Side-chain substitutions in a minibinder against dethiobiotin synthetase

The target is a protein from Gammaproteobacteria annotated as dethiobiotin synthetase. Its site combines an exposed strand, neighbouring loops and helices that bear both hydrophobic and acidic side chains.

Target sequence: MKNCILVPIDLSHEANFDLIFSATTTLARRHNAKLHLLTVVPTEISVWPYVPQNFVGEAQKLSESQLAELARLEYADDISWTSEAVIGPIAQTIVKRAHDIGAGLIAIGSHDPKVRDLLLGGTADRVLRRTRCSVLVLRHGDCWEWC

The binder has 69 residues and starts as: MKAELIYEDENIRVYRIRARDPSGRRRYEIFIVLDKEGKYAFILIIVSYIYGGREITHVVKIIELRLPQ

Folding the sequences together gives this model.
Amino acid sequence: MKNCILVPIDLSHEANFDLIFSATTTLARRHNAKLHLLTVVPTEISVWPYVPQNFVGEAQKLSESQLAELARLEYADDISWTSEAVIGPIAQTIVKRAHDIGAGLIAIGSHDPKVRDLLLGGTADRVLRRTRCSVLVLRHGDCWEWC
Amino acid sequence: MKAELIYEDENIRVYRIRARDPSGRRRYEIFIVLDKEGKYAFILIIVSYIYGGREITHVVKIIELRLPQ
């Protein structure tokens, strides 16, 4: 699906929401694109065979529910979107999901107030290095209007 | 800031630690699940904050550790 845009959303960085939702709304309208929202629940190590599966499953369900509610609040009815939450390493999950859904574009935020002197955020940098998909890196800036 | 035992059965204990970021706008909950045989620990970090008049709750990190025997 070349008119599908993967939109990774970091639910822990609400400062990016206005930028991401404005930009992806414009992209969806201008290109008649479908948006696939993805939030990743990051894991560091997975070795315990008896991790309470209800904890992991509930974490995934919570994240998906919160992402869907946010999208319902932010997107107008003319925007075609879907959402999911996936547990895994952040950049690798983004790259795999873009490939699996045949996304023509990844629209990802890069602003992190703690690392504002860097050219790119850590996740965006890792995605760019690993994906063959076109990537739009969204930054807070004063010059570009997404309206 | 203190670990509170919130659940226990024959296999595990679950502790909760609550914290806030320096601004006070974010609430963190850290859940520590300990295997009673002392082999494994599972750590779940959750953040909550208000956006658009709604509380957003998100799992920030899951850490699994193999404990030394």

Nothing here has been tested at the bench, so all structures and effects on binding are computed. Each design is compared with the baseline, the best sequence up to that point.

Should R54→W be made in binder strand 5, recognition of the target is predicted to deteriorate. The arginine forms a salt bridge with target E69, which a neutral indole cannot replace. That loss is a plausible cause, although the variant cannot be placed reliably on the target.

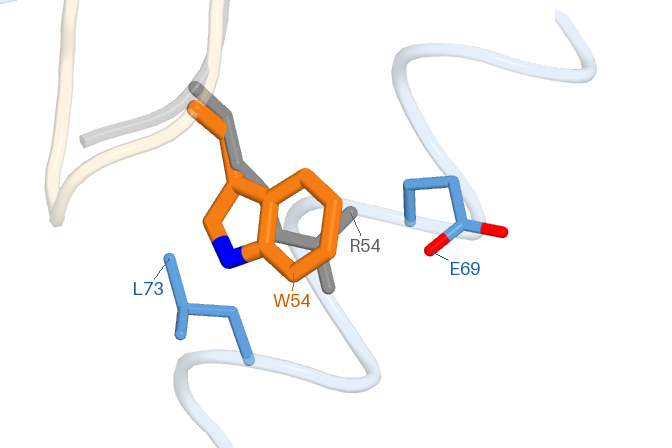
R54→W near target E69 and L73, with the old side chain gray, the new one orange and target residues blue. The close-ups each come from a single predicted structure, whose polar contacts are dashed; some don't hold up in repeat predictions, and the text doesn't count them.

What T57→L/H58→W does to predicted binding is weaken it. In strand 5, binder T57 rests against target L62, while H58 contacts target L11 and S12 and hydrogen-bonds to S63. The bulkier replacements may fit poorly, but their positions are uncertain and neither can be blamed alone.

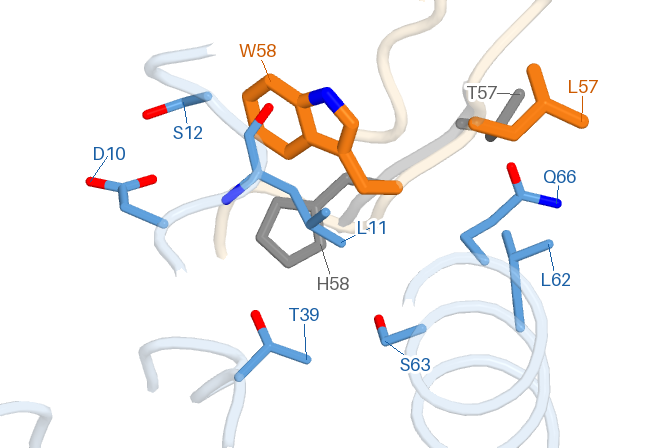
T57→L/H58→W beside target L11, S12, L62 and S63.

With Y49→K/T57→H, binding is expected to decrease relative to the baseline. Binder Y49, in strand 4, lies against target L11 and E14 and hydrogen-bonds to the L11 backbone. Lysine lacks its ring and hydroxyl, and histidine may suit target L62 less well than threonine does. No dependable structure distinguishes these explanations.

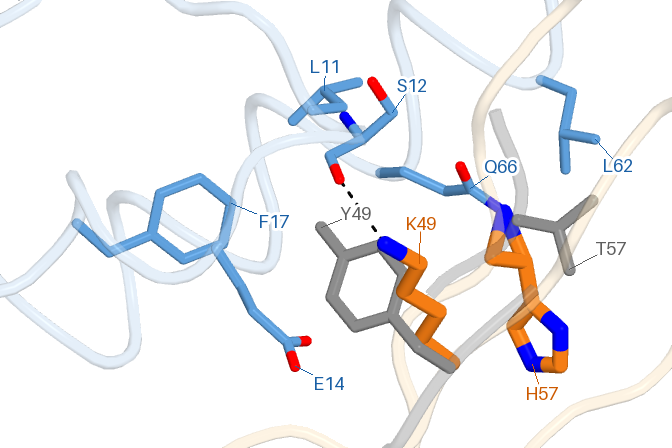
Y49→K/T57→H with target L11, E14, L62 and Q66.

Should Y49→L/E64→T be made, modelled recognition continues about unaltered, and the baseline stays. Binder L49 contacts target S12 and E14 but gives up the hydrogen bond to L11. In strand 5, E64 meets target S46 and V51 and bonds to the V47 backbone, whereas threonine only grazes I45, W48 and V51. Binder Y51 also loses its hydrogen bond to target E74. The contacts do not explain why these losses cost so little.

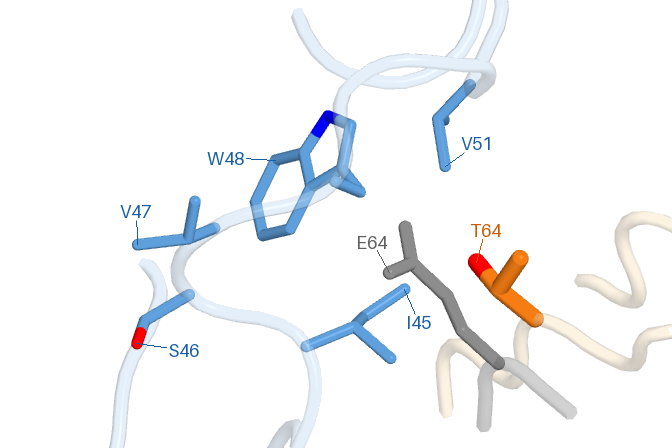
E64→T among target I45, S46, V47, W48 and V51.

The effect of Y51→K/E64→S is to weaken computed binding. Binder Y51, in strand 4, sits against target E14, F17, L70 and E74 and hydrogen-bonds to D18 and E74. Lysine could complement the acids but would probably cover the hydrophobic residues less well. The new contacts are unresolved, and the serine may also contribute.

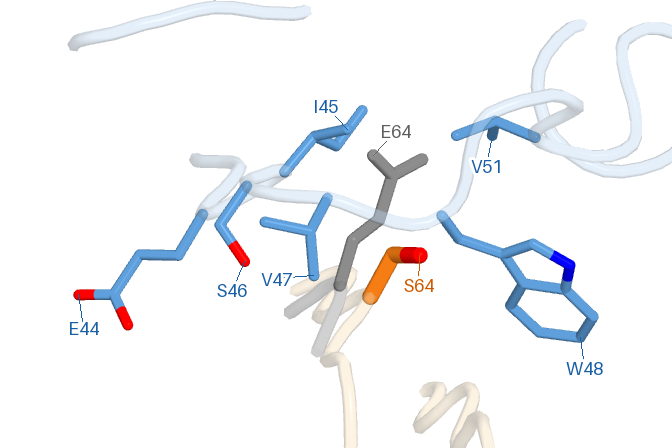
E64→S beside target S46, V47 and V51.

For A41→L/E64→D, binding is expected to fall below the baseline. Binder A41, in strand 4, has no consistent contact with the target, so leucine might act through the binder's own fold. Aspartate keeps the charge at position 64 but shortens its reach toward target V47. Both ideas are tentative without a reliable model of the complex.

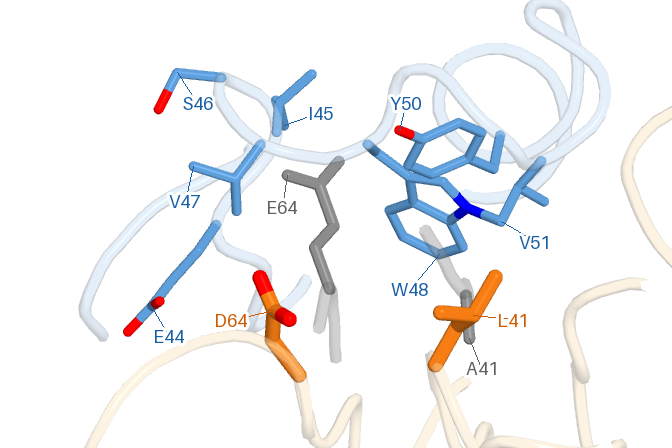
A41→L/E64→D with target S46, V47, W48, Y50 and V51.

If F42→D/V59→S is introduced, recognition is predicted to worsen. Binder F42, in strand 4, covers target V51, F55 and V56, and binder V59, in strand 5, meets target V41 and A59. The variant's placement is uncertain, but burying a carboxylate and a hydroxyl against these nonpolar residues is likely to be costly.

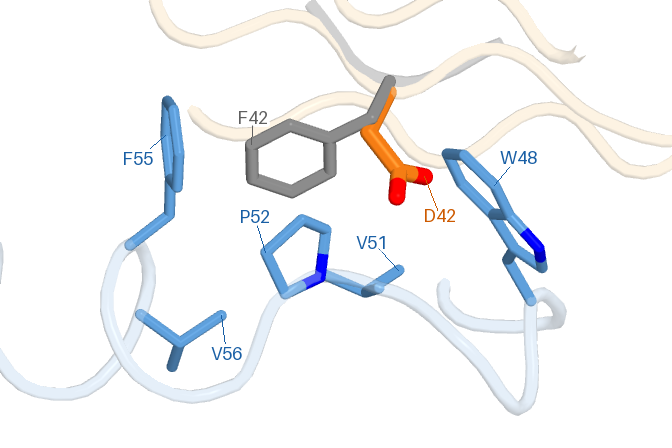
F42→D, laid onto the earlier design's pose, near target V51, F55 and V56.

What I56→V/E64→R does is lower predicted affinity. Binder I56, in strand 5, only brushes target L11 and Q66, and valine is shorter still. Arginine reverses the charge at position 64 and adds length beside the target loop around V47. Either could matter, and neither can be located with confidence.

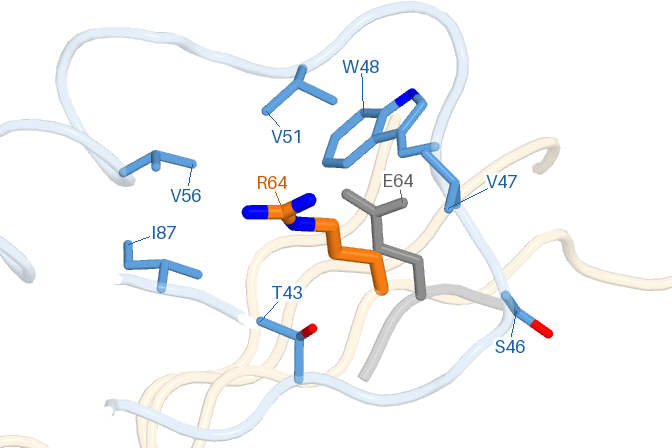
E64→R near target S46, V47, W48 and V51.

With I12→V, binding is expected to stay about level with the baseline, which is retained. Binder I12 lies in strand 2 and makes no persistent target contact, so removing a methyl group plausibly matters little. How the variant sits on the target remains uncertain.

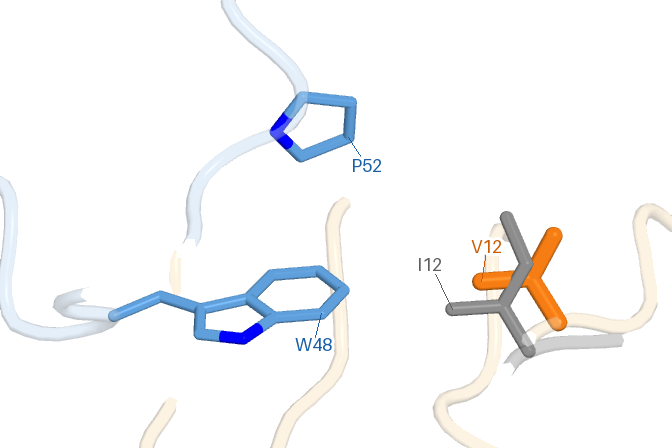
I12→V with target W48 and P52.

Should R26→E/E64→G be made, recognition is predicted to improve. Binder loop residue R26 bonds to the backbone of target S12 and pairs with E14, whereas glutamate holds no lasting contact. G64 trades the former glutamate's contacts for backbone-to-backbone hydrogen bonds with target E44 and S46. Removing the side chain may let strand 5 pair further along the target, though neither substitution is tested alone. Both enter the baseline.

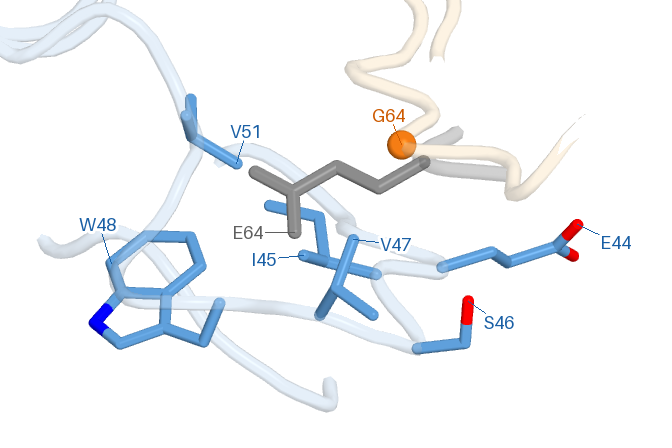
E64→G alongside target E44, S46 and V47.

The effect of D35→W/I62→V is to weaken predicted binding greatly. Binder I62, in strand 5, rests on target V41 and T43 while its backbone pairs with P42 and E44. Valine offers less packing surface. D35, in strand 3, has no stable target contact, but tryptophan there might disturb the binder itself. With no trustworthy structure, the cause stays open.

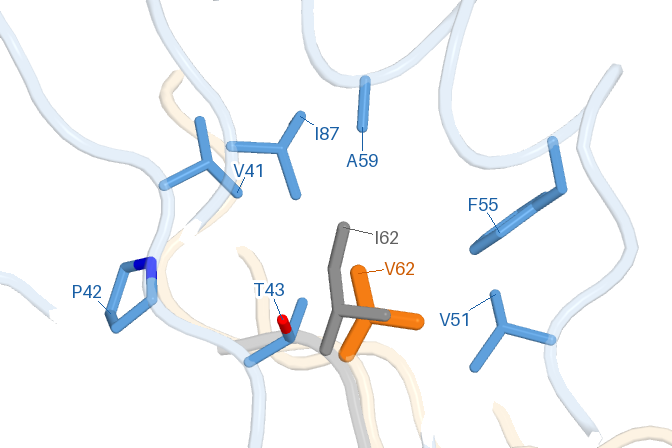
I62→V near target V41, P42, T43 and I87.

Once Y51→I/H58→N is introduced, binding is expected to drop far below the baseline. Isoleucine cannot reproduce the tyrosine's hydrogen bonds to target D18 and E74, and asparagine offers less surface than histidine to target L11 and S12. The new arrangement is unresolved, but both designs that replace Y51 fare worse, suggesting that this residue matters.

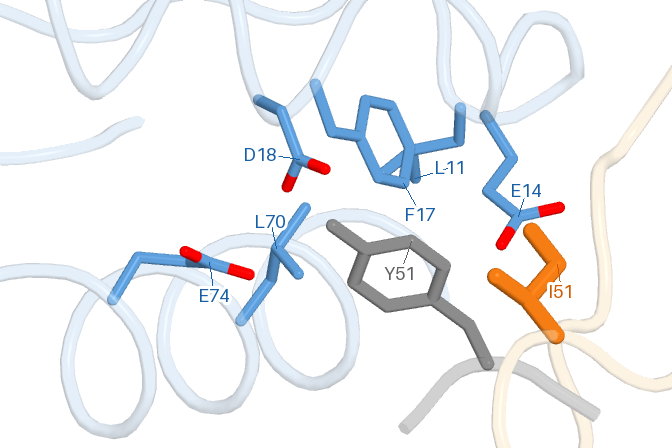
Y51→I among target E14, F17, D18, L70 and E74.

Should T57→M/G64→W be made, modelled recognition deteriorates sharply. In this baseline, binder T57 contacts target L62 and forms a backbone hydrogen bond to Q66, while G64 pairs with target E44 and S46. Tryptophan could obstruct that close backbone approach, and methionine could crowd the helix. Neither inference has a reliable structure behind it.

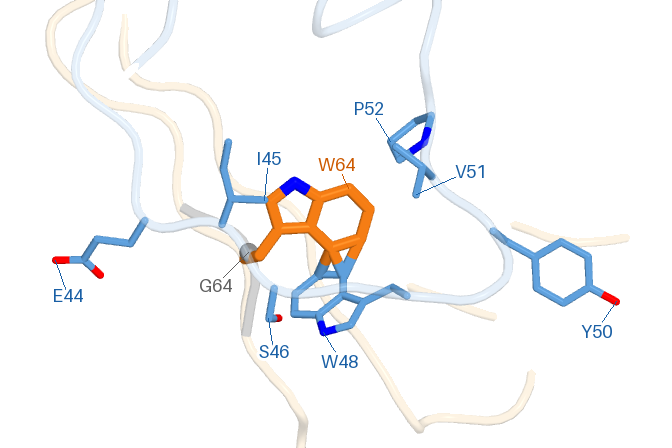
G64→W beside target E44, S46, W48 and V51.

What G52→K does to predicted binding is strengthen it. The binder's loop glycine has no regular partner on the target, whereas lysine forms salt bridges with target D18 and E74 and lies against L73. Neighbouring binder Y51 also gains contact with L73. A long, positive side chain appears well matched to acids that border a hydrophobic residue, and K52 joins the baseline.

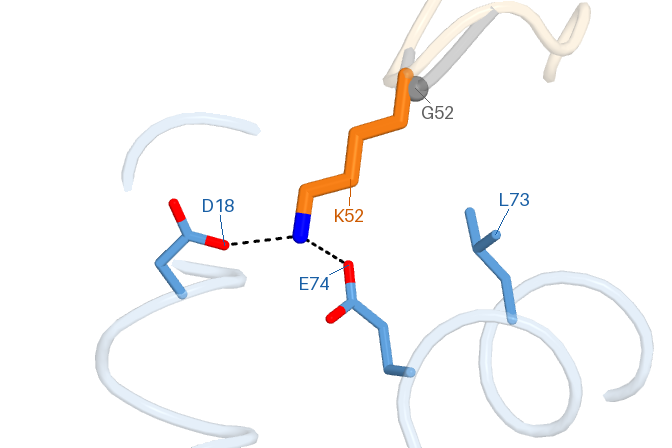
G52→K with target D18, L73 and E74.

For I56→K/I62→Y, binding is expected to decrease steeply. Binder I56 lightly touches target F17, Q66 and L70, and I62 now fits against target V41, T43 and I87. Lysine brings charge to a partly nonpolar surface, and tyrosine may be too large to preserve the strand pairing. The variant's own contacts cannot be established.

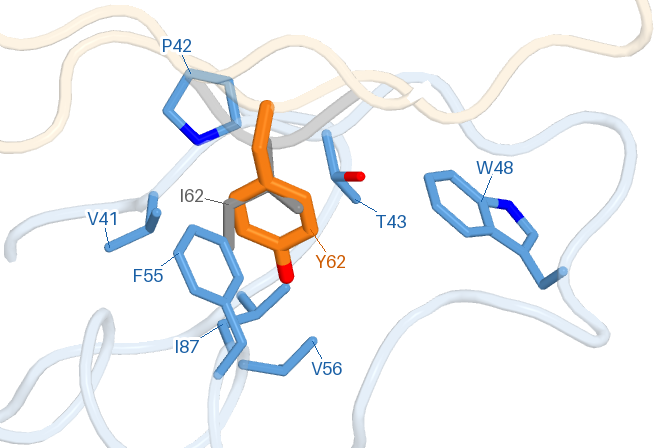
I62→Y near target V41, P42, T43 and I87.

If H58→Y/I62→V is made, predicted recognition remains much the same, and the baseline is kept. Binder Y58 contacts target L11 and S12 as histidine does. V62 retains the backbone bonds to target P42 and E44 but loses the packing against V41, T43 and I87. Valine is therefore tolerated in this setting, which hints that D35→W contributes to the earlier large loss, unless tyrosine compensates here.

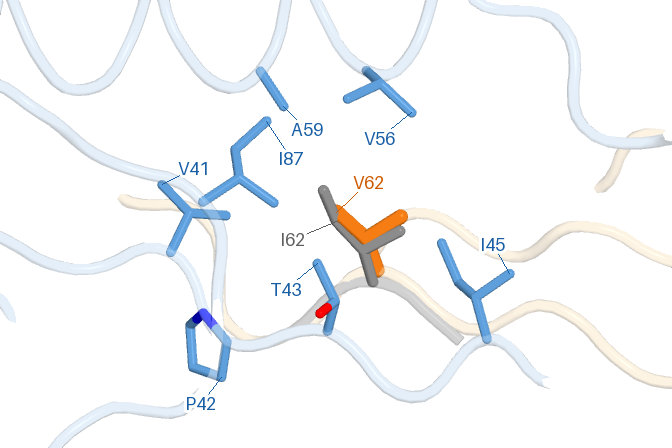
I62→V with target V41, P42, T43, I45 and I87.

The effect of V59→A/V60→A, in strand 5, is to strengthen computed binding. Binder A59 keeps the contacts with target V41 and A59 and adds a backbone hydrogen bond to S63. Position 60 stays peripheral, skimming target P42 before and both S12 and P42 after. Binder F31, L44 and I46 now reach target F55, A59 and L62, respectively, although Y51 loses touch with target L73. The smaller side chains may together let the sheet settle closer to the target helix, and both are carried forward.

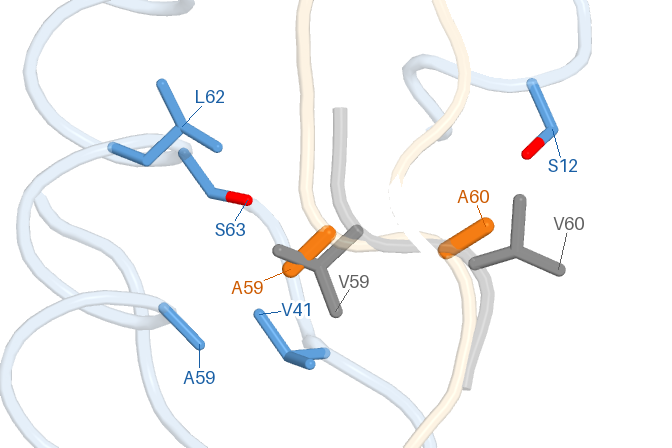
V59→A/V60→A near target S12, V41, A59, L62 and S63.

The best design overall carries R26→E/G52→K/V59→A/V60→A/E64→G. It is predicted to bind far better than the starting sequence, and its interface is modelled with confidence.

Final sequence: MKAELIYEDENIRVYRIRARDPSGRERYEIFIVLDKEGKYAFILIIVSYIYKGREITHAAKIIGLRLPQ

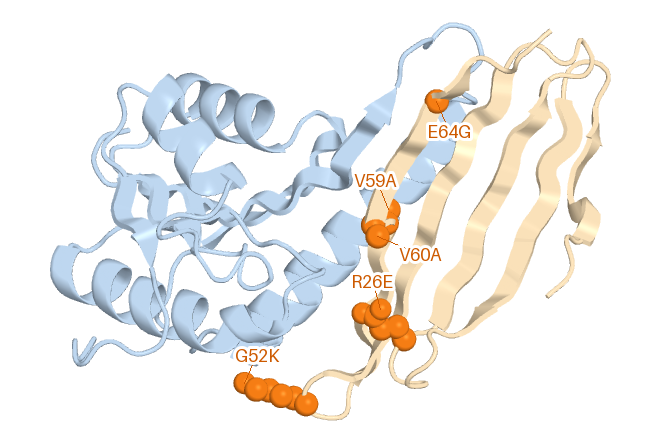
The whole final complex, with the target pale blue, the binder pale orange and side chains that differ from the start as orange spheres.

The predictions favor a binder whose strand 5 pairs closely with the target, using the backbone at positions 62 and 64 to engage target P42, E44 and S46. Glycine at 64 and alanines at 59 and 60 suit this arrangement, although the evidence comes from paired substitutions. Binder position 62 suits a branched aliphatic residue, with isoleucine packing more fully than valine. Alongside, hydrophobic binder residues F31, F42, L44 and I46 cover the target surface formed by V51, F55, V56, A59 and L62.

Near target D18 and E74, the predictions favor tyrosine at binder position 51 and lysine at 52, the only substitution whose benefit is shown in isolation. Histidine or tyrosine at 58 fits against target L11 and S12. Features to avoid, mostly inferred from paired changes, are polar residues at binder positions 42 and 59, larger residues at 57, tyrosine at 62, tryptophan at 35, 54 or 58, bulky side chains at 64 and the loss of Y51.